Fitting a nanobody to the helical face of an R3H domain-containing protein

Oily side chains are best shielded from water, while charged ones need water or a polar partner. A binder must satisfy both at this largely helical site on an R3H domain-containing protein from Pasteurellaceae, where phenylalanine and methionine lie among arginine and glutamate. All structures and outcomes here come from computation, and none has been confirmed by experiment.

Target: MNKALSVMTELSRLPISTQRRFIHEIAREFSQGKIPLHSSILPRYDELNHNEKRTFYFVLMEHMEKDDVGRSLIK

Starting nanobody: QVQLQESGGGLVQAGGSLRLSCAASERLSSIDDVGWFRQAPGREREFLAQIKIRDGSTYYAESVKDRTTISRDNAKNTVYLEMNNLNADDTGIYFCAALVRRPDRGGINVAYWGQGTQVTVSS

The predicted pose of the binder on its target:
Amino acid sequence: MNKALSVMTELSRLPISTQRRFIHEIAREFSQGKIPLHSSILPRYDELNHNEKRTFYFVLMEHMEKDDVGRSLIK
Amino acid sequence: QVQLQESGGGLVQAGGSLRLSCAASERLSSIDDVGWFRQAPGREREFLAQIKIRDGSTYYAESVKDRTTISRDNAKNTVYLEMNNLNADDTGIYFCAALVRRPDRGGINVAYWGQGTQVTVSS
């Protein structure tokens, strides 16, 4: 089972404005070269280890480019 | 859009080494980071290593840190993964991925993935 995919599924079930807040929260730290350790918005993110968080970020950012819903979350 | 092409996979004997290449369709200077991942059948995609292109800083998954090196060659628009002392657990499809900052996306990175290259470790 793909843990990163499971966390992404939970994210997709949140209200769009909450999804947008989460994306901007984690993107800020990743753009600074850091791995965000915690999210008050999506607690399941905390269950991922450091490597899984990196996988999650790369997979999530692919969706932000690849599909219409993902693109709407980053403006 | 950045296109990535992995190469260098194939059959390797246990105890041997691999050197994979990730060639980018654009200059590496337009890419923030490149990461290497792998996926064994029925398993989730696993992070191995990441390099920040601007300053060359690197991060490695602890499980492979002692035998893995990520590097770049800006002149060839290519990022490399070297891994030594291979064993059967290293068998899988190896992917590179690039994080590219998109000013038209509020300055947030988006990710592009290569199609993968198969590495098979025989005993």

Numbering is sequential along each chain, without an antibody scheme. Mutations are always in the binder, and each step is compared with the working design, the best so far.

Problem. Step 1 makes A111P+Y112F in CDR3. What happens?

Solution. The pair is predicted to impair binding severely, and no reliable pose emerges. A111 had a backbone hydrogen bond with target M61, and Y112 a hydrogen bond to target E65. Proline lacks an amide hydrogen and phenylalanine a hydroxyl, so either could be responsible.

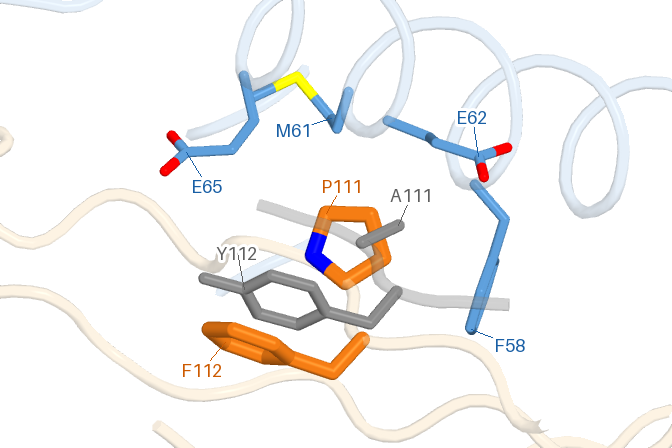
A111P+Y112F beside target F58, M61, E62 and E65, with old side chains gray, new ones orange and target residues blue. In every panel, a dashed line is a polar contact in that particular model; the text follows the consensus of the predictions, so the two can differ.

Problem. How does G35N+G106D, in CDR1 and CDR3, fare in step 2?

Solution. It ranks far lower. N35 rests against target F58, which glycine only grazed, and D106 newly brushes target H24. However, binder R102 loses its salt bridge to target E65, and A111 its backbone bond. The added side chains may displace CDR3.

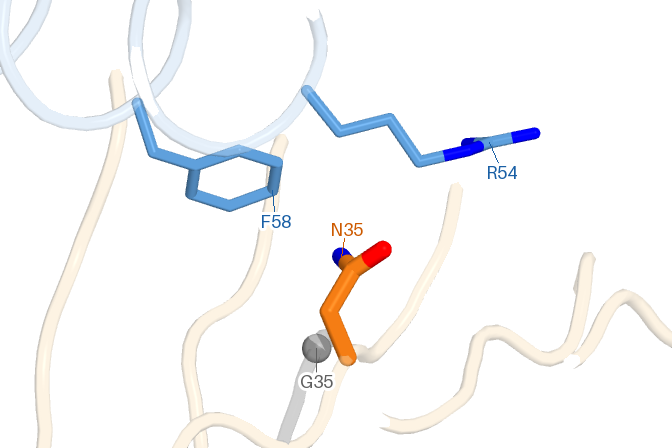
G35N near target R54 and F58.

Problem. Step 3 tries Q50M+R102D, in CDR2 and CDR3. What is the effect?

Solution. It is expected to hurt badly, leaving the pose uncertain. Q50 had hydrogen-bonded to target R54, which methionine is poorly suited to do. Aspartate replaces R102's attraction to target E65 with a like charge, another plausible cost.

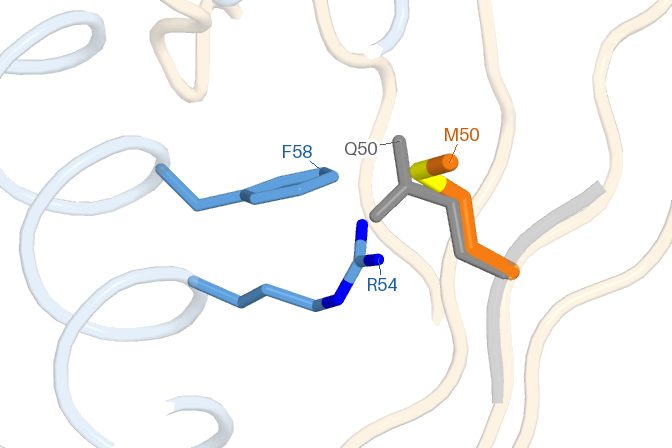
Q50M laid onto the earlier pose, with target R54 and F58.

Problem. What follows from D33F+Y59Q, in CDR1 and CDR2, in step 4?

Solution. The pair is predicted to improve binding and becomes the working design. D33 had no lasting contact, whereas F33 lies against target S31 and G33. Q59 keeps tyrosine's contact with target R54 and adds hydrogen bonds to it and to the G33 backbone. Either mutation could supply the gain.

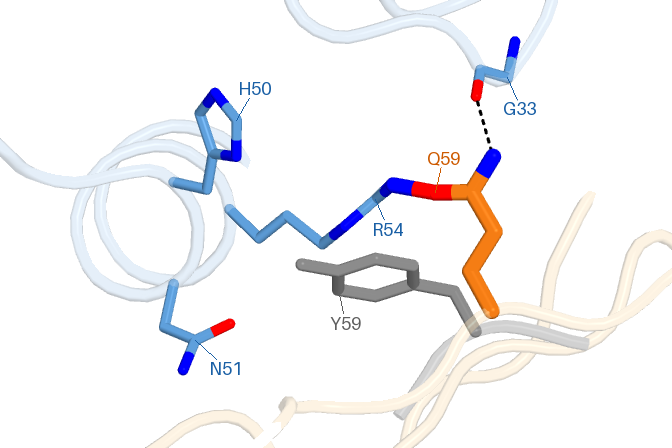
Y59Q with target G33, H50, N51 and R54.

Problem. Step 5 introduces A97V+R105I in CDR3. How does it rank?

Solution. It ranks lower. I105 keeps contact with target I74 and reaches K75, but gives up arginine's salt bridge to E65. V97 meets target F58 as alanine did, while binder A111 loses that ring, possibly through crowding.

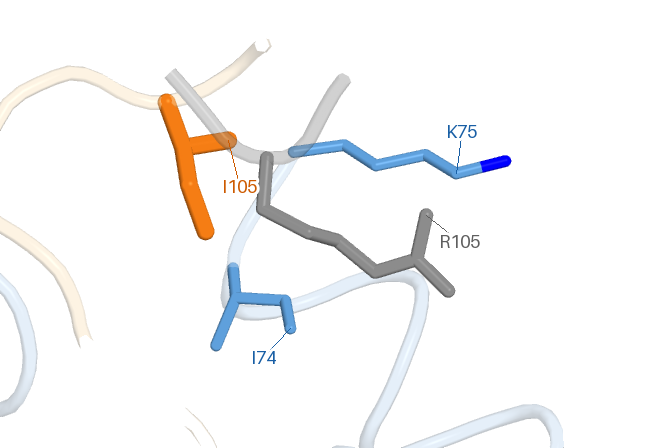
R105I with target I74 and K75, the old binder laid onto the new pose.

Problem. In step 6, what comes of Q59Y+N109P, in CDR2 and CDR3?

Solution. This is computed to be favorable and is carried forward. Y59 returns to leaning on target R54, without glutamine's hydrogen bonds. P109 trades asparagine's contacts with target S31 and Y57 for one with M61, and binder F33 and L99 now reach target F30. Proline may stiffen the loop in a shape that covers more oily surface. The reversal at 59 also suggests that F33 drove step 4.

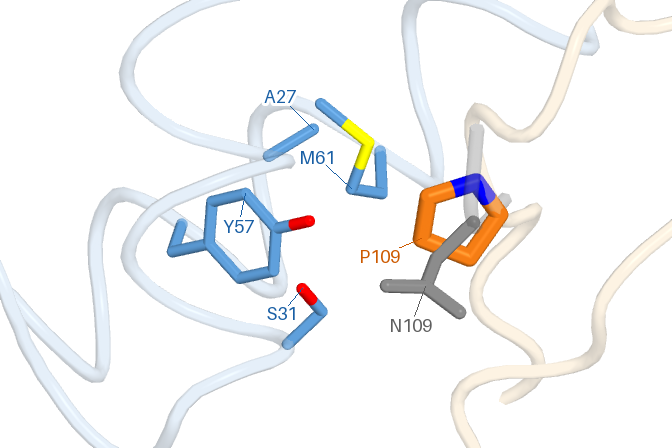
N109P among target A27, S31, Y57 and M61.

Problem. How does CDR3 respond to R105W+P109V in step 7?

Solution. The change is predicted to be very damaging. W105 spreads over target E65, R71, I74 and K75 but cannot keep the salt bridge. V109 shifts from target M61 to S31 and Y57. Binder F33 and L99 both leave target F30, perhaps costing more than the new contacts repay.

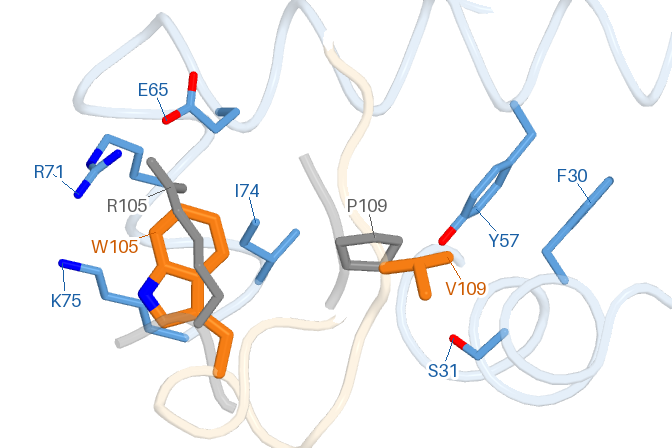
R105W+P109V with target F30, S31, Y57, E65, R71, I74 and K75.

Problem. Step 8 pairs F33V in CDR1 with A97L in CDR3. What results?

Solution. The variant ranks much lower and has no dependable pose. Valine may be too short to replace F33 on target F30 and S31, and leucine too large for alanine's place against target F58.

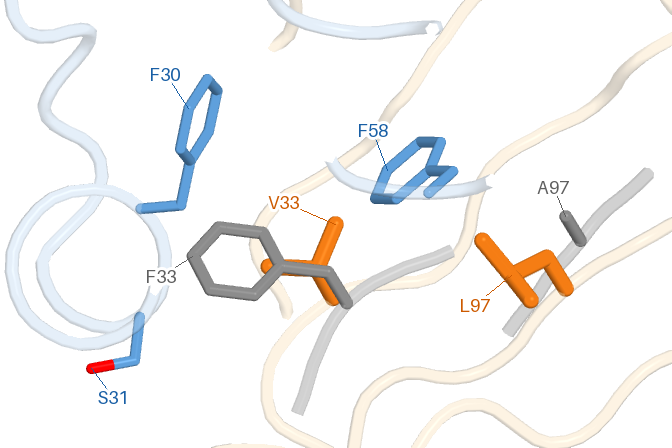
F33V+A97L beside target F30, S31 and F58.

Problem. What does Y59F+R105K, in CDR2 and CDR3, do in step 9?

Solution. It is predicted to be tolerated, ranking about level, so the working design stays. F59 still lies on target R54 and adds H50, suggesting that the hydroxyl is dispensable. K105 exchanges the salt bridge and I74 contact for hydrogen bonds to the backbone of target M64, E65 and D67, apparently an even trade.

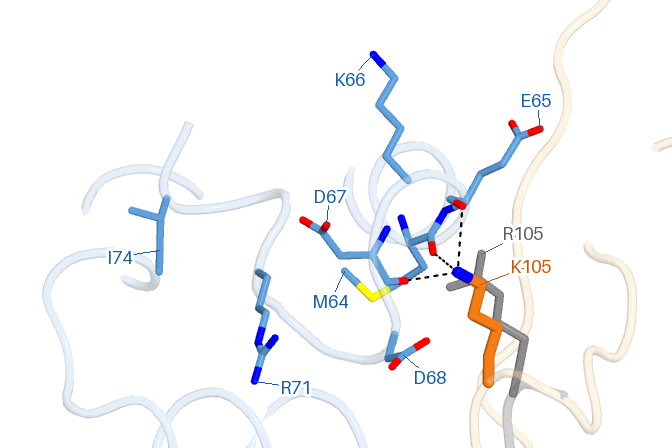
R105K with target M64, E65, D67, R71 and I74.

Problem. Step 10 makes D32E+R105T, in CDR1 and CDR3. Does it help or hurt?

Solution. It is expected to help, and the working design takes both mutations. Neither D32 nor E32 holds a steady contact. T105 drops the salt bridge but stays on target I74, while binder Y112 regains its hydrogen bond to E65 and I108 reaches target A27. The smaller threonine may let its neighbors settle, though an indirect effect of E32 remains possible.

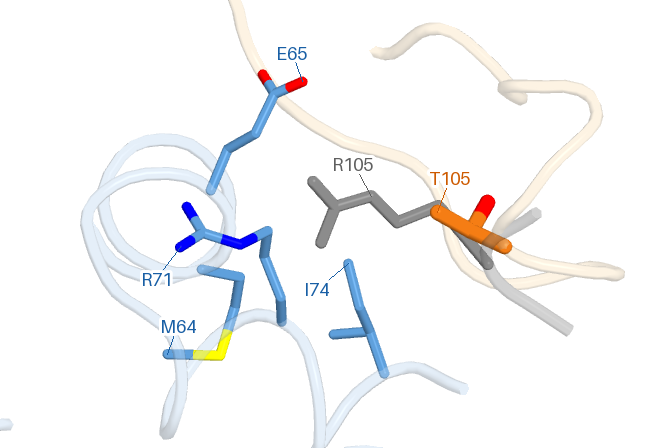
R105T near target M64, E65, R71 and I74.

Problem. What is the outcome of A97F+Y112L in CDR3, in step 11?

Solution. Predicted binding is strongly impaired, and the binder cannot be placed with confidence. Phenylalanine may collide with target F58 where alanine fitted, and leucine cannot reproduce Y112's hydrogen bond to target E65.

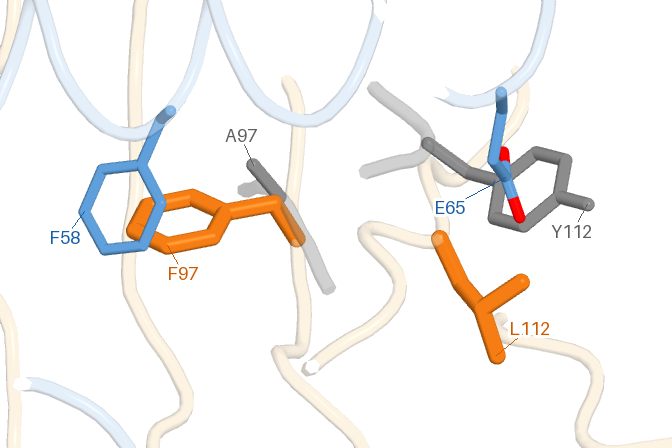
A97F+Y112L beside target F58 and E65.

Problem. Step 12 tests K52V+A111S, in CDR2 and CDR3. Where does it land?

Solution. It ranks far below the working design. V52 loses lysine's hydrogen bond to the backbone of target S31. S111 keeps the backbone bond with target M61, but swaps alanine's packing against F58 and E62 for hydrogen bonds to their backbone. A hydroxyl may suit this snug spot poorly, or the lysine may be missed.

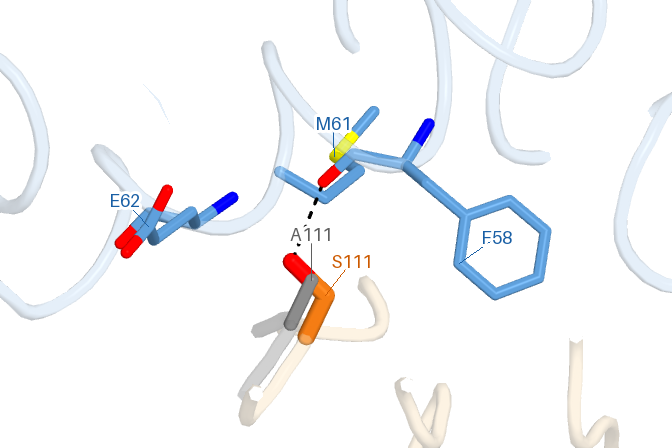
A111S with target F58, M61 and E62.

Problem. How does Y59H+D104G, in CDR2 and CDR3, compare in step 13?

Solution. It is computed to be roughly neutral and is not adopted. H59 keeps a ring against target R54 and adds a hydrogen bond to it. Position 104 only skims target K75 either way, so little seems at stake there.

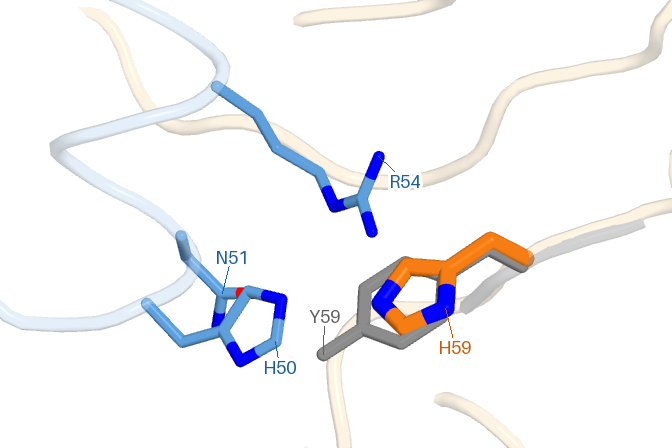
Y59H with target H50, N51 and R54.

Problem. In step 14, what does Q50W+V110F, in CDR2 and CDR3, bring?

Solution. It is computed to be highly unfavorable. W50 touches target F30, R54 and F58 but loses glutamine's hydrogen bond to R54. F110 extends beyond target E65 to M64, R71 and I74. Binder F33 and L99 again leave target F30, suggesting that the added bulk disturbs the existing fit.

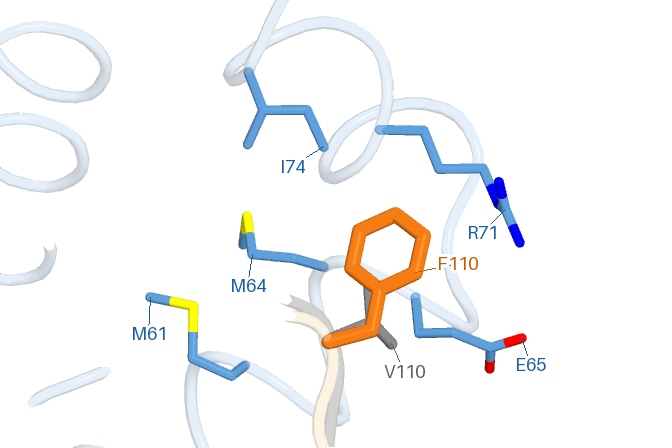
V110F among target M61, M64, E65, R71 and I74.

Problem. Step 15 tries F33I+A97I, in CDR1 and CDR3. What is predicted?

Solution. The pair is expected to hurt considerably. I33 keeps target S31 but misses F30, and I97 meets only F58, as alanine did. Framework E44 also loses hydrogen bonds to the backbone of target M1 and K3, hinting that the whole binder shifts.

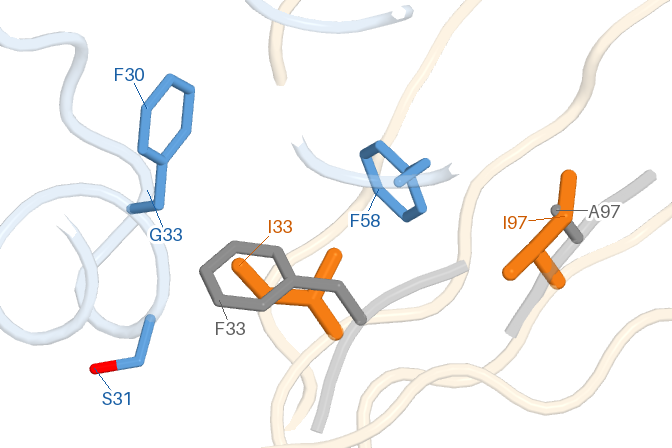
F33I+A97I with target F30, S31, G33 and F58.

Problem. How does F33E+A111K, in CDR1 and CDR3, fare in step 16?

Solution. It is predicted to be severely damaging, with no trustworthy pose. Glutamate puts charge where F33 covered target F30, and lysine needs far more room than A111 occupied against target F58, M61 and E62. Both are plausible causes.

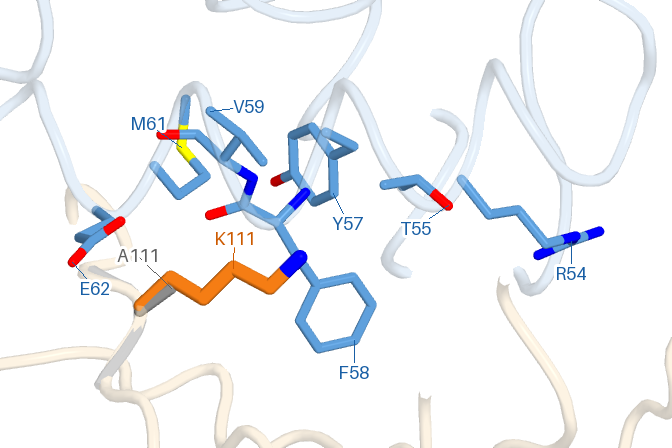
A111K laid onto the earlier pose, with target residues including F58, M61 and E62.

Problem. Step 17 makes T105R+I108R in CDR3. What happens?

Solution. The design ranks far lower. R105 trades target I74 for the E65 salt bridge, and binder Y112 loses its bond to E65. R108 abandons isoleucine's seat on target H24, A27 and I74 for M64. Since earlier working designs carried R105, the loss of isoleucine is the likelier main cause.

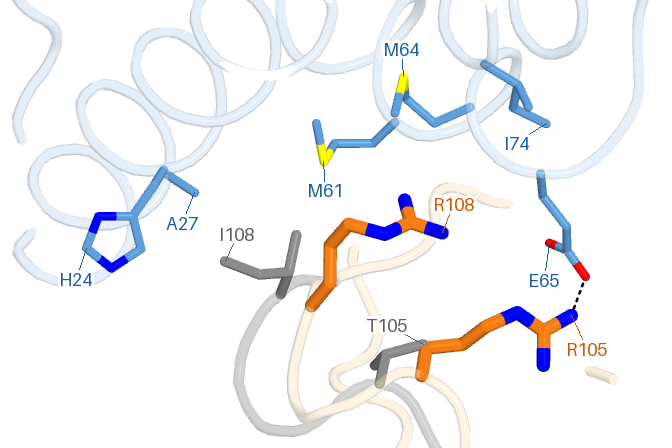
T105R+I108R with target H24, A27, M61, M64, E65 and I74.

The best design overall comes from step 10. It carries D32E+D33F+R105T+N109P, ranks far above the start and has a confidently predicted interface.

Final nanobody: QVQLQESGGGLVQAGGSLRLSCAASERLSSIEFVGWFRQAPGREREFLAQIKIRDGSTYYAESVKDRTTISRDNAKNTVYLEMNNLNADDTGIYFCAALVRRPDTGGIPVAYWGQGTQVTVSS

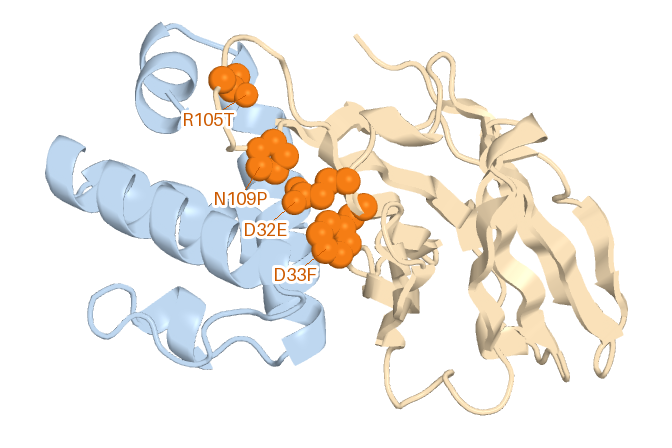
The final complex, with the target pale blue, the binder pale orange and side chains that differ from the start as orange spheres.

The predictions favor a binder that covers the target's oily patches without crowding them, though paired mutations leave individual roles inferred. Around target F58 and M61, they favor small alanines at binder 97 and 111, with F37, L99 and W113 alongside. Target F30 suits an aromatic ring at 33, the H24, A27 and I74 patch suits isoleucine at 108, and proline at 109 may help hold the arrangement.

The favored polar links join binder Q50 to target R54, K52 to the S31 backbone, Y112 to E65, and E44 to the backbone of the target's amino terminus. Position 59 accepts several side chains, and compact threonine serves at 105 without a salt bridge. The predictions argue against enlarging 97 or 111, putting charge at 33 or 108, and adding large rings that gain contacts while drawing the binder off target F30.